# Redesigning a minibinder against flavin reductase

The target is flavin reductase from Eubacteriales, or possibly one domain of it.

Target sequence: MIFCLAKEERSCYNRLIMQGKAGPQMEKKNMLVLFGSPRPHGATALLLRTFLQKVDPEAIQVTTFDAYRGNYHPCTACGYCQTHEACVFHDLDEFDRELRAADYLVIAAPVYHMSFPAPCKAVMDRWQRYFEARFAMGIRPPIEKPKTAAFLTAYGSSNPEGAHMMTRQLELAFTVMNTKLEHVVEWPHTDRTGTTEIPPEVMEKAHQAALAMTEKT

Starting binder sequence: GDEEEAAERARVLKQAGVHAMEILIERDVDIEPQEVEQIFDLLEAFIERRGPRAIDPDDLRDIARALVEAALEGPDVDPDRIDEIAEVLARAS

In silico complex, binder last:
């Protein structure tokens, strides 16, 4: 039985996949995807699916968190995580567990106003708890398992400034998450290419990033 | 007491940590997560050895830069090296 992610129940699908349906395949690596697009069939989604074509499902279990279908609070700057290894809100506890278990982290998001879409950024803002774990609580490191990351982004114009700014934001956040951003795959000019067919050059970059990422562990 | 000193260390460490994080991004270096943690450990060791109240807040970014660059140059930076770096920075100001 597969739990469908409804408006607030996306995590049930992910939880079923995680609850040991892996069986004795043993030593599968874990990939967590943060899907930060409102369009399940747009360019960002196609870019992610293209990347995943080269991720071996027999070797790697993929869990996808849909930022637009979750029901969670943004960070309220309440300060609770300065003295507790937790957020005051529990609506992303499963995301935290998945993040801690992941060998690979993939961020897939379009460029909205030179930045991440708001729901995606709301998830990222909740990573403040890892900064506070490291520097207020002295937890070394805040997330014990090292991971490598890829950033997949699509945008309408020819200007890469938004993707560059988003890359910097991820690099900064990752310093307290035991994570190295190793791959950035960009699909520019979607206003011209359309969003239904991925250009061959972009497809090749996405495939090479996935292969390079998953062979380094 | 001890709680007040620990709170002061945490406050100074957070400021130094932000500086180090920003410096790493500015340098755009190929660095492994384990090396980033070593840099944060160096910041923490420096603050503990000097005492948080002995550190001029205006020097903190320069201190963070010196520690980041020392960590990037060599495979090992030990606590005695931290004291040497601190003394050089203090004399330059």
């Amino acid at each position: 039985m597969i739990f469908c992610l409804a408006k607030e129940e996306r995590s049930c699908y992910n939880r079923l996949i995680m609850q040991g349906k892996a069986g004795p395949q043993m030593e599968k690596k874990n990939m967590l995807v943060l899907f930060g697009s409102p369009r399940p069939h747009g360019a960002t989604a196609l870019l992610l699916r293209t990347f995943l074509q080269k991720v071996d499902p027999e070797a790697i279990q993929v869990t996808t968190f849909d930022a637009y279908r979750g029901n969670y609070h943004p960070c309220t700057a309440c300060g609770y995580c300065q003295t507790h290894e937790a957020c005051v809100f529990h609506d992303l506890d499963e995301f935290d567990r998945e993040l801690r278990a992941a060998d690979y982290l993939v961020i897939a998001a379009p460029v909205y106003h030179m930045s991440f879409p708001a729901p995606c950024k709301a998830v990222m803002d909740r990573w403040q708890r890892y900064f506070e774990a490291r520097f207020a609580m002295g937890i070394r490191p805040p997330i014990e398992k090292p991971k490598t990351a890829a950033f997949l982004t699509a945008y309408g114009s020819s200007n890469p400034e938004g993707a560059h700014m988003m890359t910097r934001q991820l690099e900064l956040a990752f310093t307290v998450m035991n994570t190295k951003l190793e791959h950035v795959v960009e699909w520019p000019h979607t206003d011209r290419t359309g969003t239904t067919e991925i250009p061959p050059e972009v497809m090749e970059k996405a495939h090479q990033a996935a292969l390079a990422m998953t062979e380094k562990t | 007491g001890d709680e007040e000193e620990a709170a002061e260390r945490a406050r100074v460490l957070k400021q130094a940590g932000v500086h180090a994080m920003e410096i790493l991004i500015e340098r755009d270096v190929d660095i492994e997560p384990q090396e980033v943690e070593q840099i944060f450990d160096l910041l923490e060791a420096f603050i503990e050895r000097r005492g948080p109240r002995a550190i001029d807040p205006d020097d903190l970014r320069d201190i963070a830069r010196a520690l980041v660059e020392a960590a990037l140059e060599g495979p090992d930076v030990d606590p005695d090296r931290i004291d040497e770096i601190a003394e050089v920075l203090a004399r330059a100001s």

Every structure and binding effect described here is predicted by computation, not measured.

## Step 1. Positions 13, 31 and 33

The starting binder is the first template, and it takes L to F at position 13, I to Y at position 31 and P to Q at position 33. Predicted binding is weaker, so the template stays.

F13 keeps the contact with target F135, and Y31 settles against target K180. On helix 2, P33 lies against target N178, T179 and K180; Q33 keeps only N178 and adds a hydrogen bond to the target's T175 backbone. Binder M21 also leaves target V176, and binder I25 loses its backbone hydrogen bond to target R168. These losses may outweigh the gains.

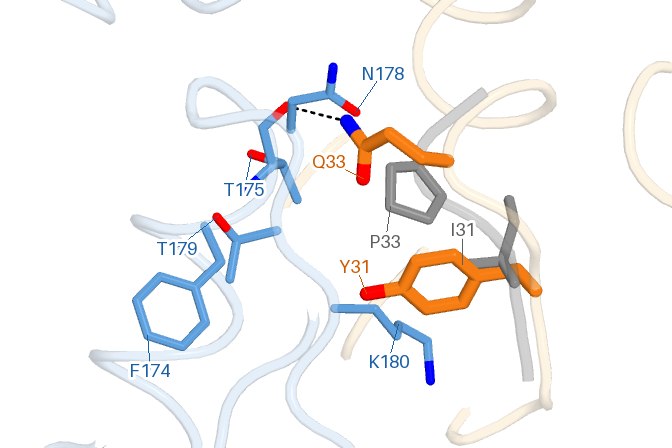
P to Q at position 33 and I to Y at position 31, with old side chains gray, new ones orange, and target T175, N178, T179 and K180 blue. The close-ups each come from a single predicted structure, whose polar contacts are dashed; a bond that most other predictions lack is treated as absent in the text.

## Step 2. Positions 31 and 40

With I to L at position 31 and F to V at position 40, the variant scores far below the template and is dropped.

It cannot be placed reliably on the target, so only the old contacts offer clues. Loop residue I31 just grazes target K180, whereas F40, on helix 2, rests against target R134, F135 and T175. Valine is probably too small to replace that ring.

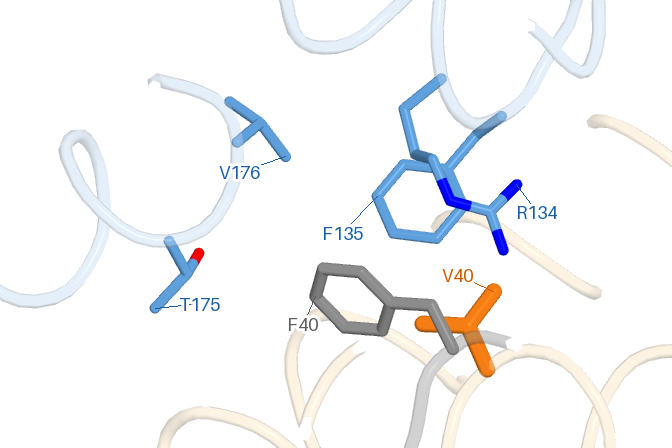
F to V at position 40, beside target R134, F135 and T175.

## Step 3. Positions 25 and 31

The pairing of I to V at position 25 with I to L at position 31 is predicted to be beneficial and becomes the template.

V25, on helix 1, still sits against target R168, E171 and L172, though without the backbone hydrogen bond to R168. L31 remains marginal to the interface. The contacts do not explain the gain, but tolerance of L31 here points to V40 as the problem in step 2.

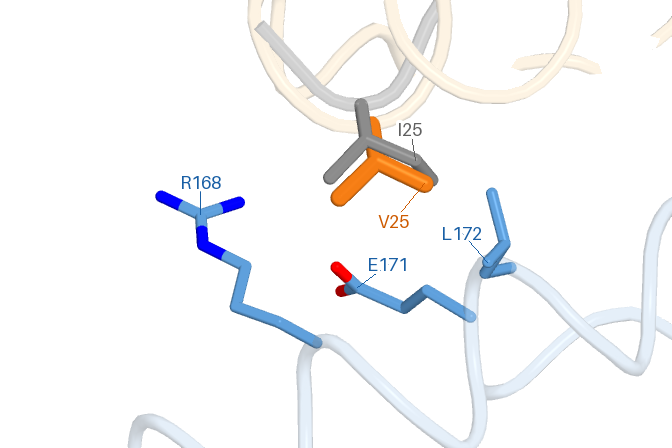
I to V at position 25, facing target R168, E171 and L172.

## Step 4. Positions 25 and 40

Next come V to H at position 25 and F to R at position 40. Predicted binding is much weaker, and neither change is kept.

No dependable bound structure emerges. Both changes replace nonpolar contacts with polar groups, and R40 would bring positive charge close to target R134, a plausible source of repulsion.

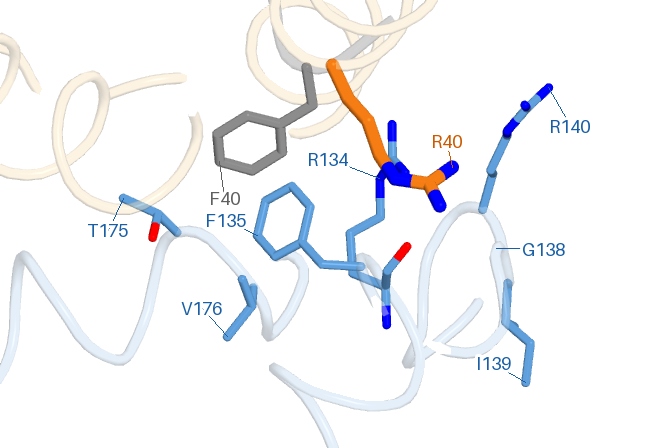
F to R at position 40, overlaid on the template's pose near target R134, F135, R140 and T175.

## Step 5. Positions 25, 32 and 41

A variant with V to H at position 25, E to Y at position 32 and D to Q at position 41 is expected to be a far weaker binder. The template stands.

H25 hydrogen-bonds to target R168 and E171 but leaves L172, and binder M21 loses target V176. Two salt bridges disappear, from binder E32 to target K180 and from binder D41 to target R134. Y32 hardly reaches the lysine, and Q41 leans on target R140. Neutral replacements probably suit this basic surface less well than acids.

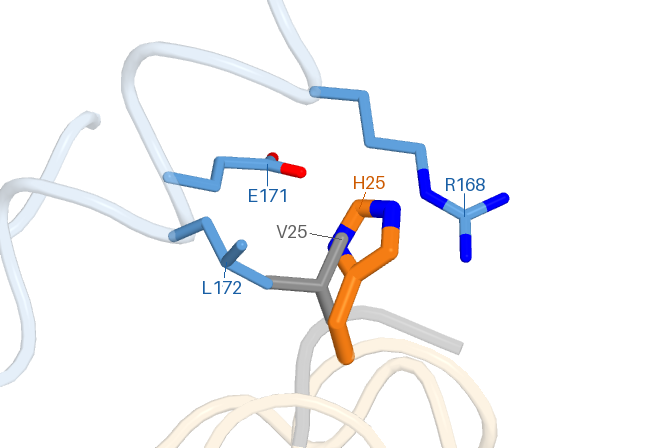
V to H at position 25, with target R168, E171 and L172.

## Step 6. Positions 25 and 30

Combining V to M at position 25 with D to E at position 30 is computed to be highly unfavorable, and both are discarded.

M25 touches the same target residues as valine and regains the backbone hydrogen bond to target R168. E30 preserves the loop's salt bridge to target K180. Binder M21 again loses target V176, perhaps because a longer residue at 25 shifts helix 1, but the contacts do not account for so large a drop.

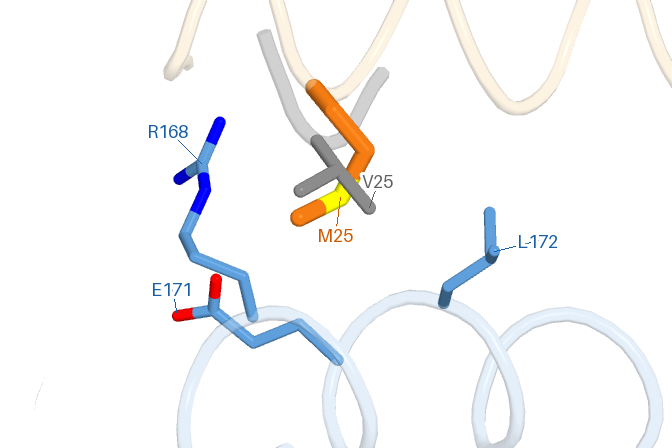
V to M at position 25, next to target R168, E171 and L172.

## Step 7. Positions 14 and 40

This step makes K to R at position 14 and F to N at position 40. The result scores far below the template, which is retained.

Its placement on the target is uncertain. In the template, K14 forms a salt bridge with target E132 and lies along target F131 and F135. Arginine preserves that charge, so swapping the F40 ring for a small amide is the likelier cause.

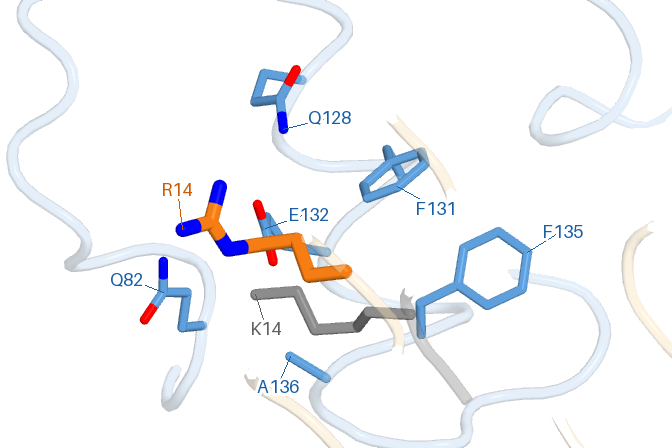
K to R at position 14, near target F131, E132, F135 and A136.

## Step 8. Positions 10 and 44

After A to I at position 10 and E to D at position 44, predicted binding is stronger. Both changes enter the template.

On helix 1, A10 only brushes target F135, while the larger I10 rests on target A136. On helix 2, D44 keeps the salt bridges to target R134 and R140 and now also fits against R140. Binder F40 gains a backbone hydrogen bond to target R134. Added nonpolar contact, a closer fit around the shorter acid, or both could be responsible.

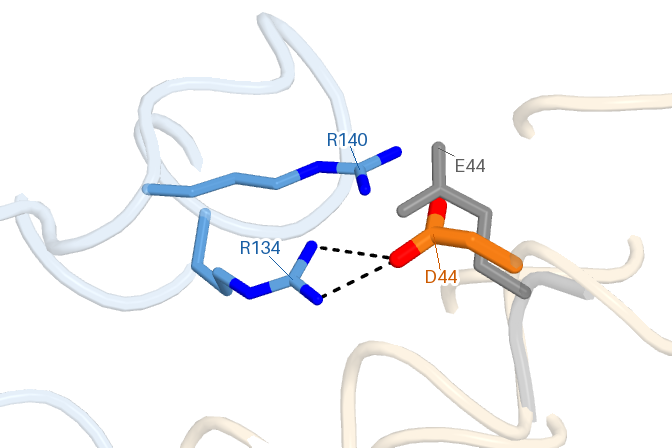
E to D at position 44, with target R134 and R140.

## Step 9. Positions 13 and 25

Together, L to M at position 13 and V to D at position 25 are predicted to be deleterious and are not carried forward.

M13 maintains contact with target F135, and binder K14 picks up target A136. D25 forms a salt bridge to target R168, but gives up valine's packing and sits near the negative charge of target E171. That exchange probably costs more than it returns.

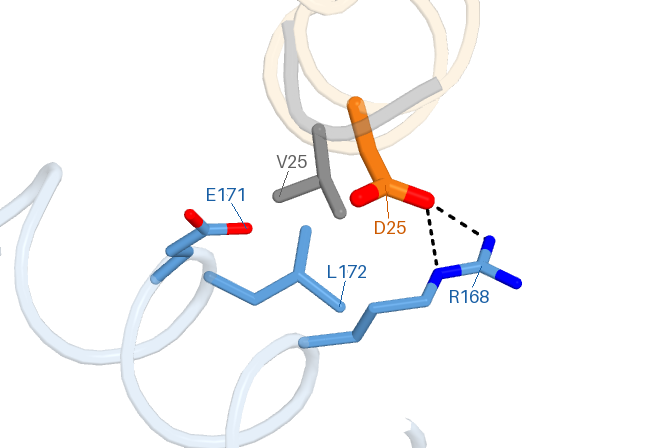
V to D at position 25, among target R168, E171 and L172.

## Step 10. Positions 21 and 40

The changes are M to W at position 21 and F to E at position 40. This is expected to be a much weaker binder, so the template holds.

No trustworthy complex is obtained. Tryptophan may overfill the space M21 occupies against target F131, L172 and V176. Glutamate could pair with target R134, but would be a poor substitute for a ring against target F135.

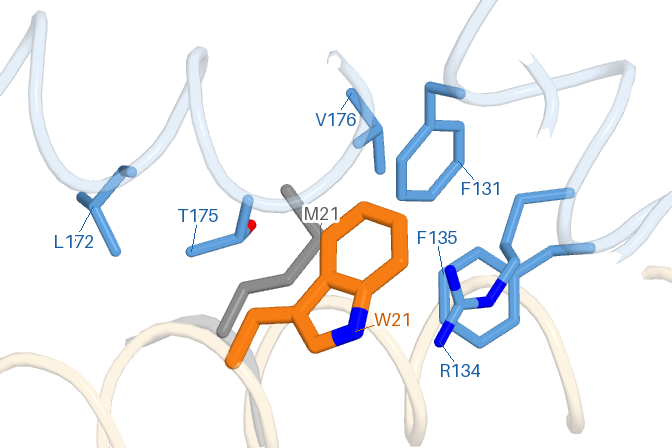
M to W at position 21, beside target F131, L172 and V176.

## Step 11. Positions 21 and 37

Making M to Q at position 21 along with E to D at position 37 is predicted to be about neutral. The template is unchanged.

Q21, on helix 1, keeps target F131 and L172, loses V176, and forms hydrogen bonds to target T175 and the L172 backbone. The shorter D37 loses glutamate's salt bridge to target R134 and most of its contact with target P141. Binder F40 also stops packing against target R134. Gains and losses may cancel.

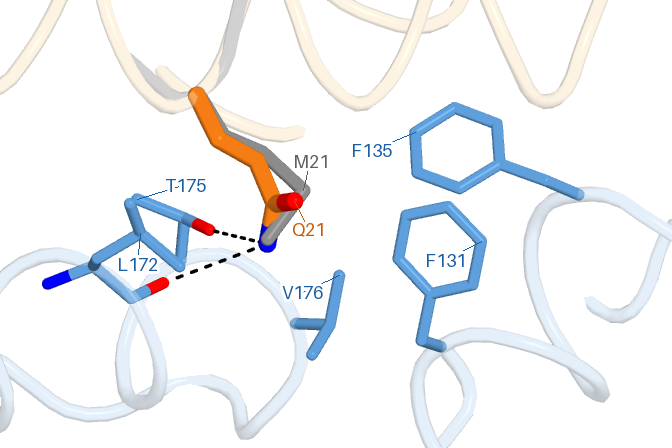
M to Q at position 21, with target F131, L172, T175 and V176.

## Step 12. Positions 21, 36 and 37

Here M to Q at position 21 and E to D at position 37 are joined by V to T at position 36. The variant scores roughly level with the template and is not adopted.

Q21 and D37 behave much as in step 11. T36 touches target T175 as valine does, and its similar shape may explain why adding it makes little difference.

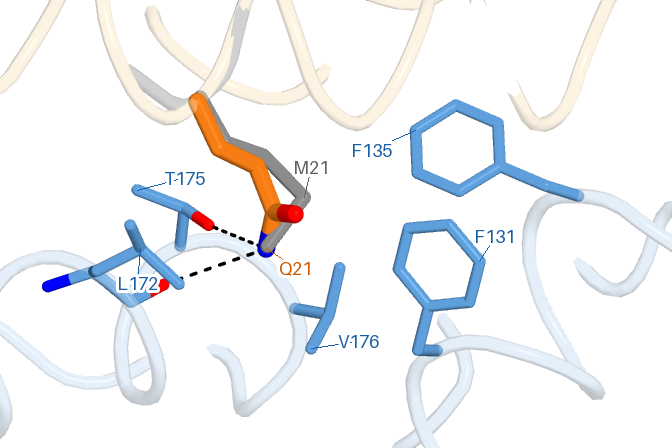
M to Q at position 21, seen against target F131, F135, L172 and T175.

## Step 13. Positions 33 and 40

The combination of P to H at position 33 and F to D at position 40 is computed to be strongly unfavorable and is set aside.

The binding arrangement is unresolved. The changes remove both the proline against target N178, T179 and K180 and the ring against target F135. Every variant lacking F40 fares similarly, which suggests the ring matters, although it is never changed alone.

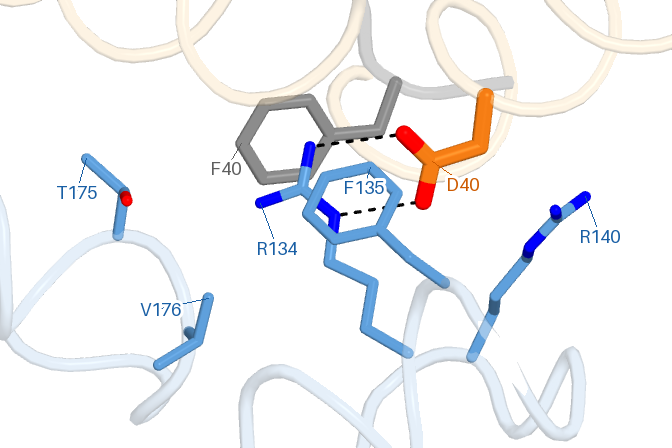
F to D at position 40, near target R134, F135 and T175.

## Step 14. Positions 13 and 21

With L to V at position 13 and M to L at position 21, predicted binding is far weaker. The template remains.

V13 still meets target F135. L21 keeps target F131 and L172 but trades V176 for F135. Branched leucine may fit less well than flexible methionine or glutamine, yet these modest shifts leave the size of the loss unexplained.

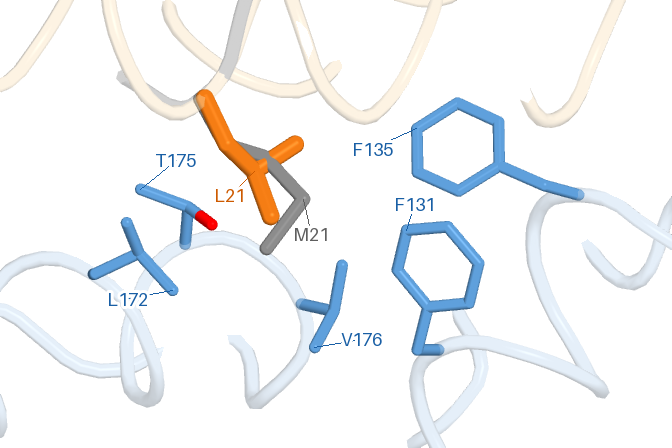
M to L at position 21, facing target F131, F135, L172 and V176.

## Step 15. Positions 15, 21 and 79

This step combines Q to R at position 15, M to Q at position 21 and P to A at position 79. It scores above the template and replaces it.

Q21 again touches target F131 and L172, exchanging the V176 contact for hydrogen bonds to target T175 and the L172 backbone. This time binder E37 keeps its salt bridge to target R134, which may let the benefit show. Positions 15 (helix 1) and 79 (helix 4) make no lasting target contact before or after, but could contribute indirectly.

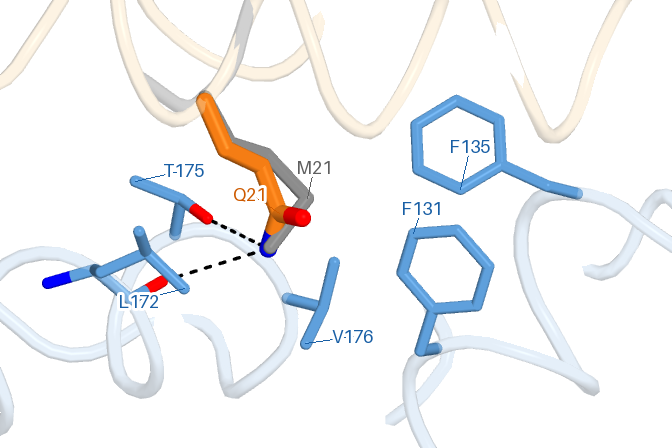
M to Q at position 21, surrounded by target F131, L172, T175 and V176.

## The resulting design

The step 15 design is the best overall, and its predicted binding is far stronger than that of the start. It carries I10, R15, Q21, V25, L31, D44 and A79.

Final binder sequence: GDEEEAAERIRVLKRAGVHAQEILVERDVDLEPQEVEQIFDLLDAFIERRGPRAIDPDDLRDIARALVEAALEGPDVDADRIDEIAEVLARAS

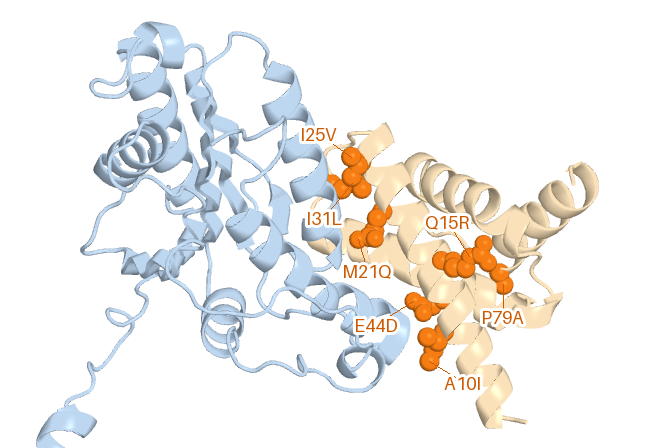
The final complex, with the target pale blue, the binder pale orange, and side chains that differ from the start as orange spheres.

## What the predictions favor

On binder helix 1, the predictions favor nonpolar contact from I10, L13 and V18 with target F131, F135 and A136, with binder K14 paired to target E132. Position 21 suits a flexible, unbranched side chain, and glutamine adds hydrogen bonds there. Position 25 suits compact, nonpolar valine.

On helix 2, they favor phenylalanine at 40, proline at 33, and valine or threonine at 36. Binder acids E37, D41 and D44 meet the target's R134 and R140 patch, while loop residues D30 and E32 pair with target K180.

They argue against replacing F40 with small, polar or charged residues, putting histidine, methionine or aspartate at 25, putting tryptophan or leucine at 21, and removing the salt-bridging acids. Because changes always come in groups, these preferences remain inferences.